# Nanobody swaps against a bacterial CENP-V/GFA domain-containing protein

The target, a bacterial CENP-V/GFA domain-containing protein: MALLTHRGSCHCGAVRFEVDADLEAGTLRCNCSICRKTRAWLALVPADRFRLLAGEEMLADYRFGPGRIRHRFCRSCGVRPFGMSTDGRSVAVQITCLDDLSPEQLAALPIVYVDGANDRFDRPPALTSWL

The starting nanobody binder, numbered sequentially like the target: QVQLVESGGGLVQAGGSLRLSCTASGYTDSIVAMAWYRQAPGKERELVAAISNLGNTNYADSVKGRFTISRDNTKNTVSLQMDSLKPEDTAVYYCNAMTVDLRRLRYYNFWGQGTQVTVSS

Predicted structure:
């Protein structure tokens, strides 16, 4: 149960960041419309735990619906390494964009599955094997 | 919002068993995981066991094979079966429920008041 600094990037390396997170406290997968397409696997952190180190000029935003989330993606390689709440207080970091985790460490992370497609969080989606 | 009530603590001799129970009430349809933590005197609160809304479990290394977490989603109840208890398991045990608000990209944690477990040698 320790807050550790992780470094992450998009695929081409133009976007680079750090985040302080306790990943053993939980990670999240969701089946909502954007999450199924991005294959989202997220750590949610307060914004003061997140630091963009490079590539602000390469980031574009995608918003939809009520526009509450800025989905930030690299315009060069298309990878979305993180999203931000529009109030700027929270960041959702894509776990697979963290560069300091081995496959064994990734496989050991605790995952919470949510049925965001139906706004139900007290029960898993009916199907999770593809998430 | 979410209220948690623990039960089942007490005094037991080493090698014995206890079963803790925790019932959630309030806005329980946003709970994505429930867990047991413990805090011994002079130590930090540590995770003992967690169970997700899918039923996936996670245990601290110190309790694997001895403790079993289970969840009854129809009653919003999580239980911790503690077997082969050791004096080092002595602690206050806390029930935890985690909710998520994806509109704000935030987790919220709710805690019970704790139940004492004492294992005598």
């Amino acid at each position: 149960m320790a807050l550790l600094t992780h470094r992450g990037s998009c695929h081409c390396g133009a976007v680079r960041f750090e985040v302080d997170a306790d990943l053993e406290a939980g990670t999240l997968r969701c089946n909502c419309s954007i999450c199924r397409k991005t294959r989202a696997w997220l750590a949610l952190v307060p914004a003061d735990r997140f630091r963009l180190l490079a590539g602000e000029e390469m980031l574009a935003d995608y918003r939809f619906g009520p526009g509450r989330i800025r989905h930030r993606f690299c315009r060069s390689c298309g990878v979305r390494p993180f999203g931000m709440s529009t109030d700027g207080r929270s960041v959702a970091v894509q776990i697979t964009c963290l560069d300091d985790l081995s496959p064994e460490q990734l496989a050991a992370l605790p995952i919470v599955y949510v049925d965001g497609a139906n706004d139900r969080f007290d029960r898993p989606p009916a199907l999770t094997s593809w998430l | 919002q979410v209220q948690l009530v623990e039960s089942g603590g007490g005094l037991v001799q080493a090698g014995g068993s206890l079963r803790l129970s925790c019932t959630a009430s309030g806005y329980t349809d946003s709970i994505v995981a429930m867990a047991w933590y413990r805090q011994a005197p002079g130590k930090e609160r540590e995770l003992v066991a967690a169970i997700s809304n899918l039923g996936n479990t996670n245990y601290a290394d110190s309790v694997k094979g001895r403790f079993t977490i289970s969840r009854d989603n129809t009653k919003n109840t999580v239980s911790l079966q503690m077997d082969s208890l050791k004096p080092e398991d002595t602690a206050v045990y806390y029930c935890n429920a985690m909710t998520v608000d994806l509109r704000r990209l935030r987790y919220y944690n709710f805690w019970g008041q704790g139940t004492q477990v004492t294992v005598s040698s």

All structures here are modelled rather than measured, so every effect on binding is a prediction.

## 1. Leu105→Pro

In the starting design, the first baseline, CDR3 residue Leu105 rests against target Leu44, Ile69, Met84, Ser85 and Ala92. Consider Leu105→Pro. Does it raise, lower, or preserve binding?

Prediction: Lowers it. The variant has no reliable bound arrangement. Proline probably cannot cover this largely hydrophobic patch as leucine does, and it also restricts the loop's backbone.

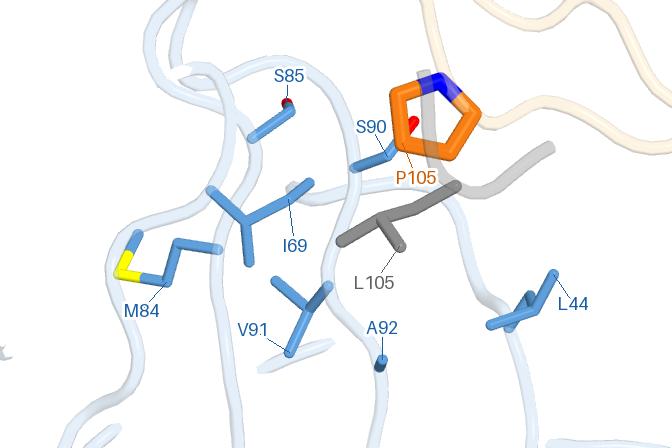
Leu105→Pro overlaid on the baseline pose near Leu44, Ile69 and Met84, with the old side chain gray, the new one orange and target residues blue. These views use one predicted model apiece and draw its polar contacts as dashes; the text follows the consensus of the predictions, so the two can differ.

## 2. Asn53→Asp and Leu102→Phe

Asn53 in CDR2 hydrogen-bonds to the backbone of target Tyr113 and Phe121 and touches Arg123 and Pro124. Leu102 in CDR3 meets target Leu28, Cys30 and Phe121. Do Asn53→Asp and Leu102→Phe strengthen binding?

Prediction: No, binding gets weaker, and the model cannot place the binder with confidence. Aspartate lacks asparagine's hydrogen-bond donor, and phenylalanine may crowd its neighbours. Either could be responsible.

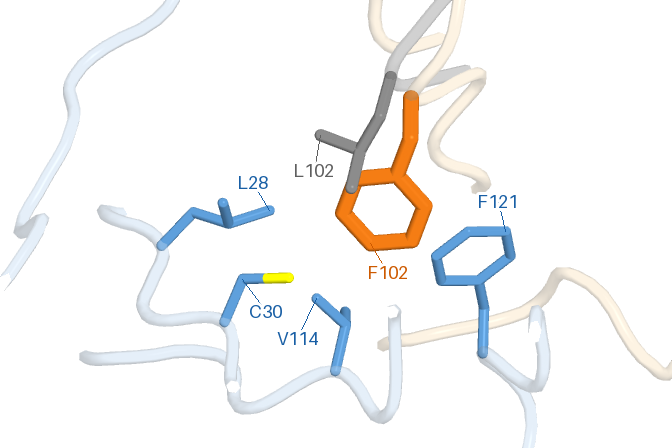
Leu102→Phe overlaid on the baseline pose beside target Leu28, Cys30 and Phe121.

## 3. Met98→Asp and Leu102→Phe

Met98 in CDR3 only grazes target Val112, while Leu102 lies against target Leu28, Cys30 and Phe121. If a variant with Met98→Asp and Leu102→Phe were made, would it lose grip?

Prediction: Yes, its grip would loosen, leaving its position uncertain. A carboxylate beside nonpolar Val112 may be costly, though its effect cannot be separated from the phenylalanine's.

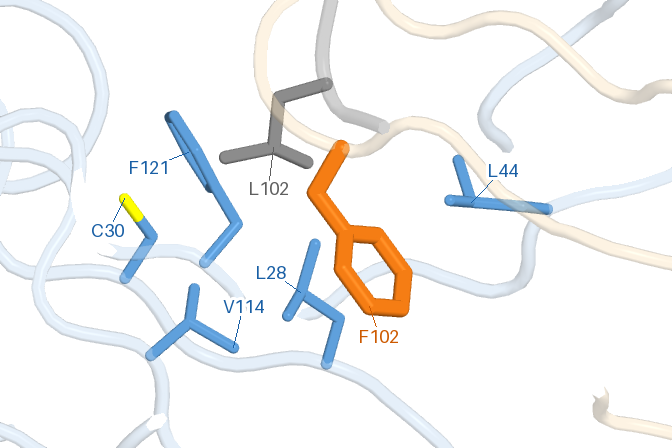
Leu102→Phe among target Leu28, Cys30, Leu44 and Phe121.

## 4. Ala33→Asp and Val100→Tyr

Ala33 in CDR1 brushes target Val112, and Val100 in CDR3 sits against target Leu28 and Phe121. Is the variant with Ala33→Asp and Val100→Tyr better, worse, or the same as the baseline?

Prediction: Worse. No dependable pose emerges. Aspartate brings charge to a hydrophobic surface, and tyrosine may be too large for valine's space. One or both could explain the loss.

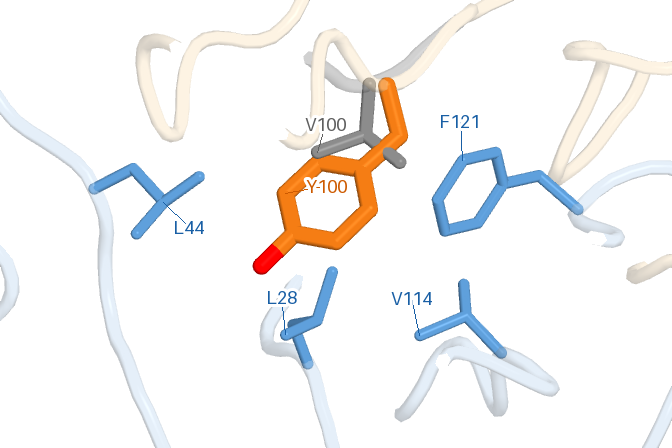
Val100→Tyr overlaid on the baseline pose near target Leu28, Leu44 and Phe121.

## 5. Ile31→Asn and Leu102→Phe

Ile31 in CDR1 has only faint contact with target Phe121 and Asp122; Leu102 adjoins target Leu28, Cys30 and Phe121. Consider Ile31→Asn with Leu102→Phe. Does the pair raise, lower, or preserve binding?

Prediction: Lowers it, with no well-defined complex. Phe102 has now accompanied three different swaps in weaker variants. That makes its rigid ring a suspect, although none of them tests it alone.

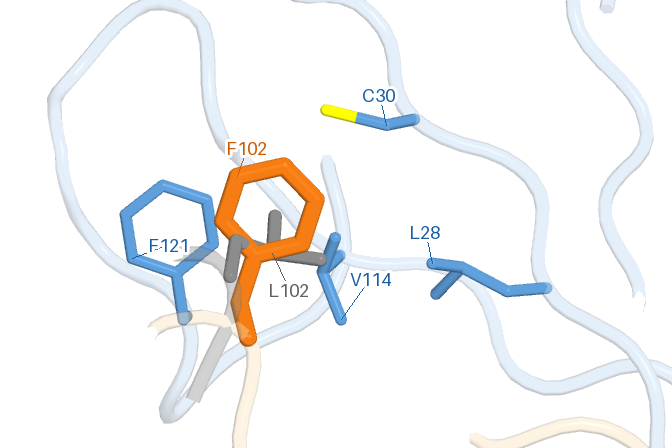
Leu102→Phe next to target Leu28, Cys30, Val114 and Phe121.

## 6. Val32→Lys and Asn53→Phe

Val32 in CDR1 nestles against target Val112 and Phe121, and Asn53 bonds to the backbone of target Tyr113 and Phe121. Do Val32→Lys and Asn53→Phe strengthen binding?

Prediction: No, binding gets weaker, and the pose is unresolved. Lysine puts a charge among nonpolar groups, while phenylalanine cannot make asparagine's side-chain hydrogen bonds. Both are plausible causes.

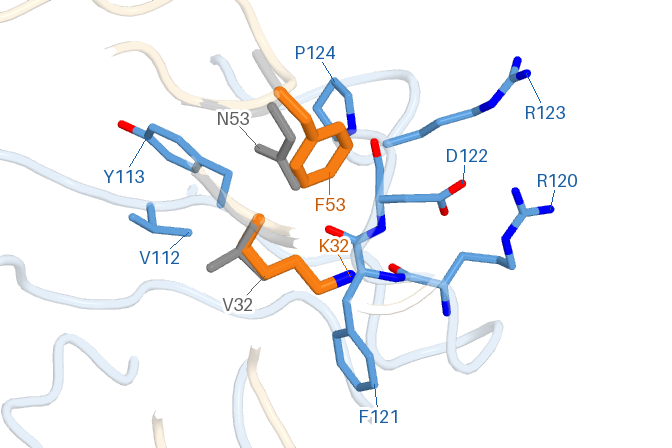
Val32→Lys and Asn53→Phe overlaid on the baseline pose near target Val112, Tyr113, Phe121 and Pro124.

## 7. Leu105→Ala

Binder Leu105 covers the patch formed by target Leu44, Ile69, Met84, Ser85 and Ala92. If the Leu105→Ala variant were made, would it lose grip?

Prediction: Yes, its grip would loosen, and it has no convincing bound position. Alanine lacks proline's backbone constraint yet also weakens binding, which suggests that the patch needs leucine's hydrophobic bulk.

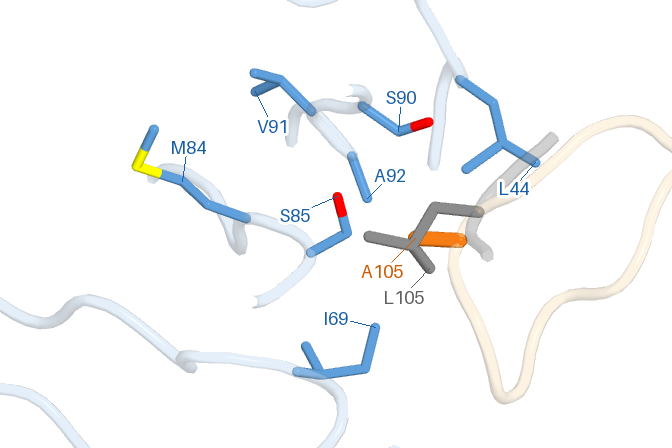
Leu105→Ala facing target Leu44, Ile69, Met84 and Ala92.

## 8. Leu102→Met and Tyr107→Phe

In CDR3, Leu102 touches target Leu28, Cys30 and Phe121, and Tyr107 leans on target Leu44. Is the variant with Leu102→Met and Tyr107→Phe better, worse, or the same as the baseline?

Prediction: Better, and it becomes the baseline. Met102 keeps Leu28 and Phe121 but leaves Cys30. Phe107 contacts target Gly26, Leu28 and Val112 as well as Leu44. Losing the hydroxyl may let the ring settle onto this nonpolar surface, though flexible methionine could contribute too.

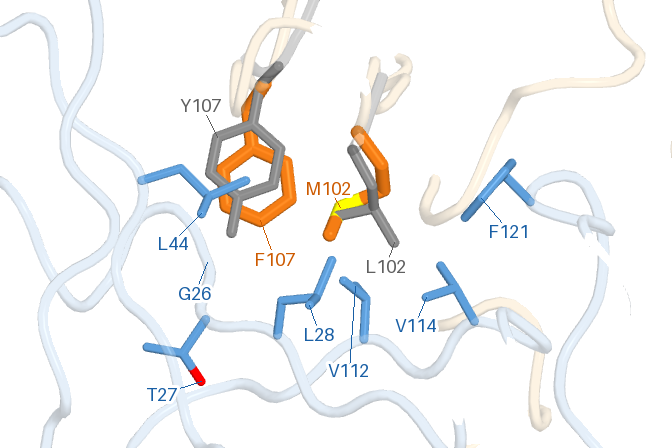
Tyr107→Phe and Leu102→Met with target Gly26, Leu28, Leu44, Val112 and Phe121.

## 9. Ser30→Gly and Val100→Arg

In this baseline, Ser30 in CDR1 skims target Phe121 and Asp122, and Val100 lightly touches target Leu28, Leu44, Val114 and Phe121. Consider Ser30→Gly with Val100→Arg. Does the pair raise, lower, or preserve binding?

Prediction: Lowers it sharply, and no trustworthy pose remains. Arginine, bulky like the earlier tyrosine and also charged, probably suits these hydrophobic surroundings poorly. Glycine may also loosen CDR1.

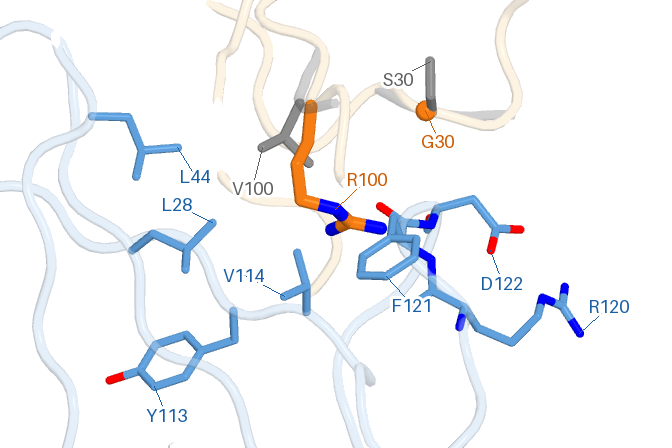
Val100→Arg and Ser30→Gly overlaid on the baseline pose near target Leu28, Val114, Phe121 and Asp122.

## 10. Asp29→Ser

Asp29 in CDR1 shares a backbone hydrogen bond with target Asp122 in the starting design, but in this baseline only grazes Asp122 and Phe121. Does Asp29→Ser strengthen binding?

Prediction: No, binding stays about the same, and the baseline stands. Ser29 just brushes Asp122. Removing a negative charge near the target's carboxylate seems to matter little with so slight a contact.

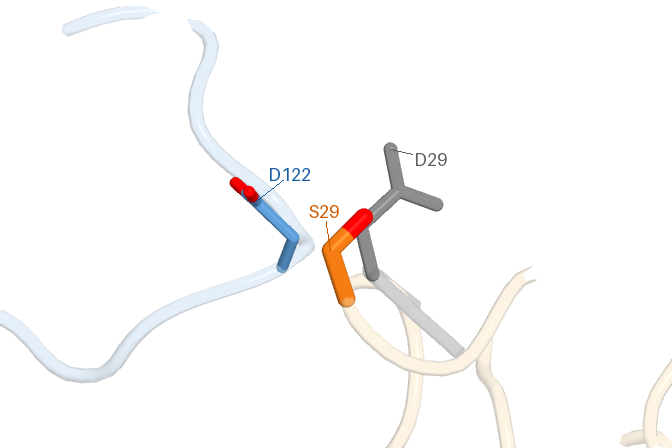
Asp29→Ser beside target Asp122.

## 11. Ser52→Asn

Ser52 in CDR2 scarcely reaches target Ile111, a strand residue. If the Ser52→Asn variant were made, would it lose grip?

Prediction: No, its grip would tighten, making it the new baseline. Asn52 hydrogen-bonds to the backbone of Ile111. Its longer side chain probably spans a gap that serine cannot, and here the gain belongs to a single swap.

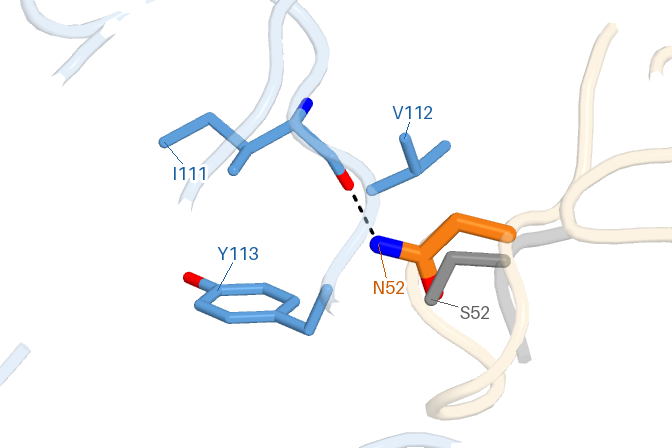
Ser52→Asn alongside target Ile111, Val112 and Tyr113.

## 12. Asp29→Glu

Binder Asp29 has only a glancing contact with target Asp122. Is the Asp29→Glu variant better, worse, or the same as the baseline?

Prediction: About the same, so Asp29 stays. Glu29 is likewise only marginally in touch with Asp122. With serine and glutamate both making little difference, this side chain appears peripheral to the interface.

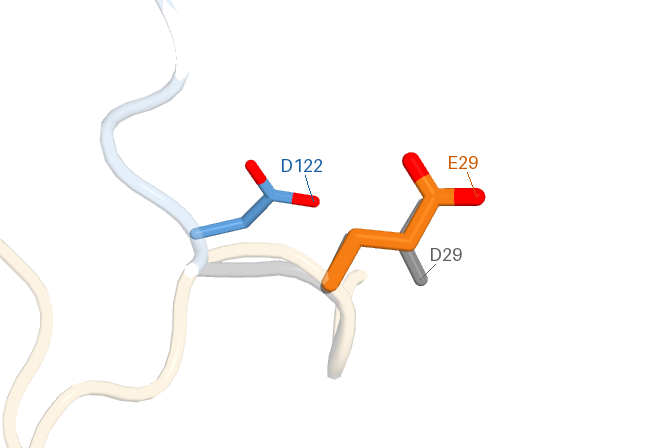
Asp29→Glu near target Asp122.

## 13. Val32→Leu and Asn56→Glu

Binder Val32 now rests on target Val112, while Asn56 in CDR2 has no consistent target contact. Consider Val32→Leu with Asn56→Glu. Does the pair raise, lower, or preserve binding?

Prediction: Raises it, and both swaps enter the baseline. Leu32 extends to target Val114 and Asp122 while keeping Val112; Glu56 merely skims target Tyr113. Elsewhere, binder Val100 gains packing on target Leu28 and Trp111 on Met1, while binder Arg106 loses Ser90 and Phe107 loses Val112. Leucine's longer hydrophobic reach is the likelier explanation, but it is not tested alone.

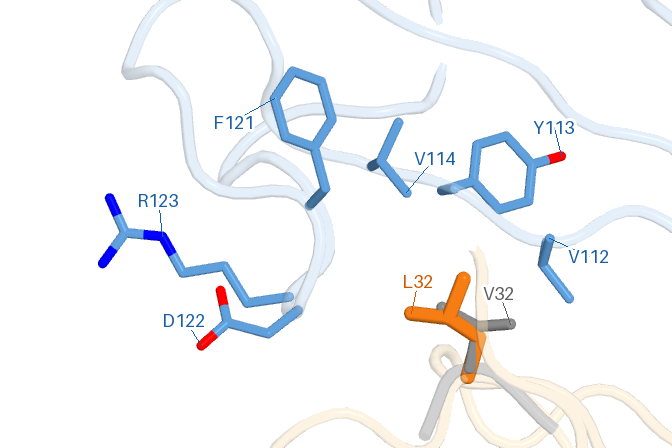
Val32→Leu with target Val112, Val114 and Asp122.

## 14. Ala33→Leu

Binder Ala33 makes only slight contact with target Val112. Does Ala33→Leu strengthen binding?

Prediction: Yes, it strengthens binding and joins the baseline. Leu33 presses against Val112, probably filling space that alanine leaves empty. Binder Asn58 also gains contact with target Pro110, while Arg103 loses target Arg68 and Leu105 loses Ala92. Together with the weaker variant containing Asp33, this suggests a preference for a nonpolar side chain.

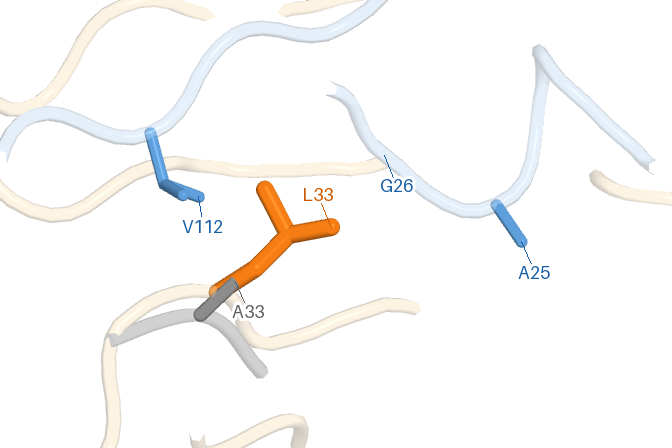
Ala33→Leu near target Ala25, Gly26 and Val112.

## 15. Leu32→Val and Phe107→Arg

Binder Leu32 touches target Val112, Val114 and Asp122, and Phe107 lies across target Gly26, Thr27, Leu28 and Leu44. If a variant with Leu32→Val and Phe107→Arg were made, would it lose grip?

Prediction: Yes, its grip would loosen, so the baseline is retained. Val32 no longer packs against Val114. Arg107 hydrogen-bonds to the backbone of target Ala25 and Gly26 and touches Ala25 and Leu44, but gives up Thr27 and Leu28. Binder Arg103 picks up target Arg68 and Phe121, and Leu105 regains Ala92. These additions apparently fail to offset the hydrophobic packing lost at one or both swapped positions.

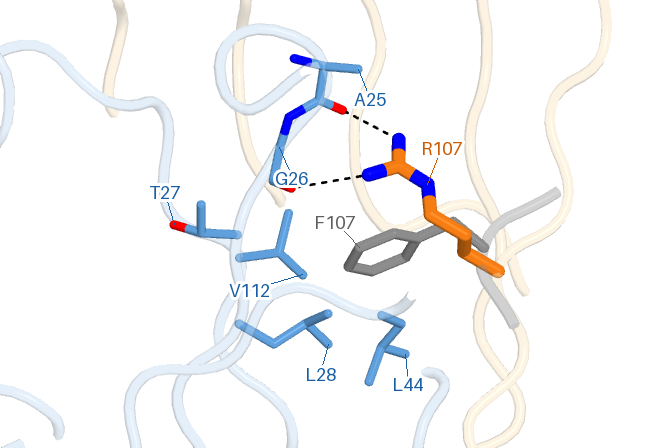
Phe107→Arg with target Ala25, Gly26, Thr27, Leu28 and Leu44.

## 16. Leu54→Val and Asn109→His

Leu54 in CDR2 contacts target Tyr113, Pro124 and Thr128, while Asn109 in CDR3 has no stable target partner. Is the variant with Leu54→Val and Asn109→His better, worse, or the same as the baseline?

Prediction: Better, and both swaps are kept. Val54 holds Tyr113 and Pro124 but lets go of Thr128, and His109 settles against target Ala25 in a helix. The histidine ring may add useful surface, though the contacts do not reveal which swap matters more.

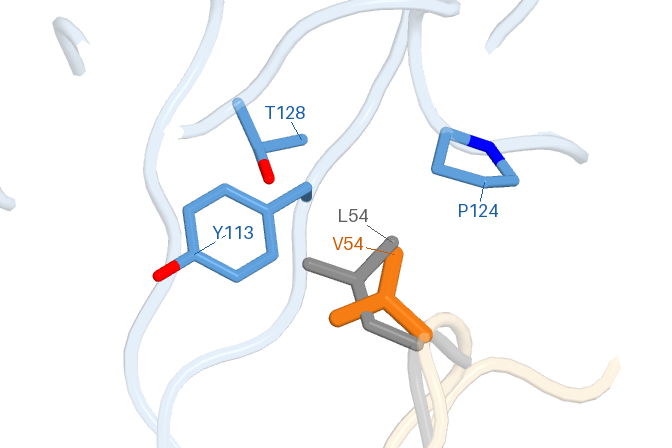
Leu54→Val beside target Tyr113, Pro124 and Thr128.

## The resulting design

Variant 16 is the best overall, with a confidently modelled interface and far better predicted binding than the start. It carries Val32→Leu, Ala33→Leu, Ser52→Asn, Leu54→Val, Asn56→Glu, Leu102→Met, Tyr107→Phe and Asn109→His.

Its sequence: QVQLVESGGGLVQAGGSLRLSCTASGYTDSILLMAWYRQAPGKERELVAAINNVGETNYADSVKGRFTISRDNTKNTVSLQMDSLKPEDTAVYYCNAMTVDMRRLRFYHFWGQGTQVTVSS

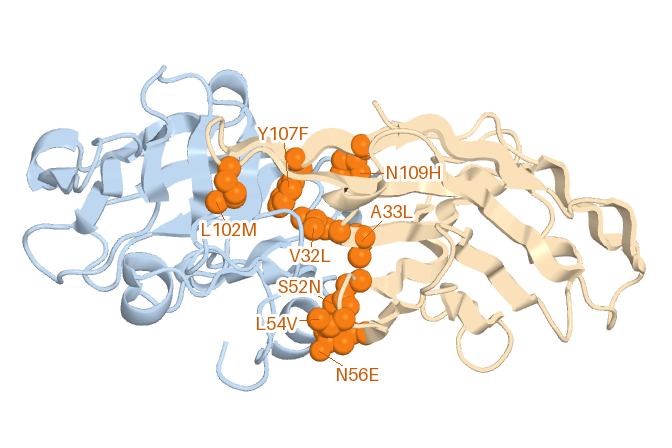
The final complex, with the target pale blue, the binder pale orange and side chains that differ from the start as orange spheres.

## What this target wants from a binder

The predictions favor hydrophobic packing on the target's strands. In CDR3, that means leucine at 105 against target Leu44 and Ile69, phenylalanine at 107 across Gly26, Thr27, Leu28 and Leu44, compact valine at 100 on Leu28, and methionine at 102 on the loop residue Phe121. In CDR1, leucines at 32 and 33 cover target Val112, with Leu32 also reaching Val114.

In CDR2, they favor asparagines at 52 and 53, bonding to the backbone of target Ile111 and Tyr113, beside a nonpolar residue at 54 that meets Tyr113 and Pro124. Position 29 tolerates aspartate, serine or glutamate.

The clearest swaps to avoid are alanine and proline at 105. Evidence from paired swaps, which is less certain, also argues against charge at 32, 33, 98, 100 or 107, aromatic bulk at 100 or 102, and replacing Asn53.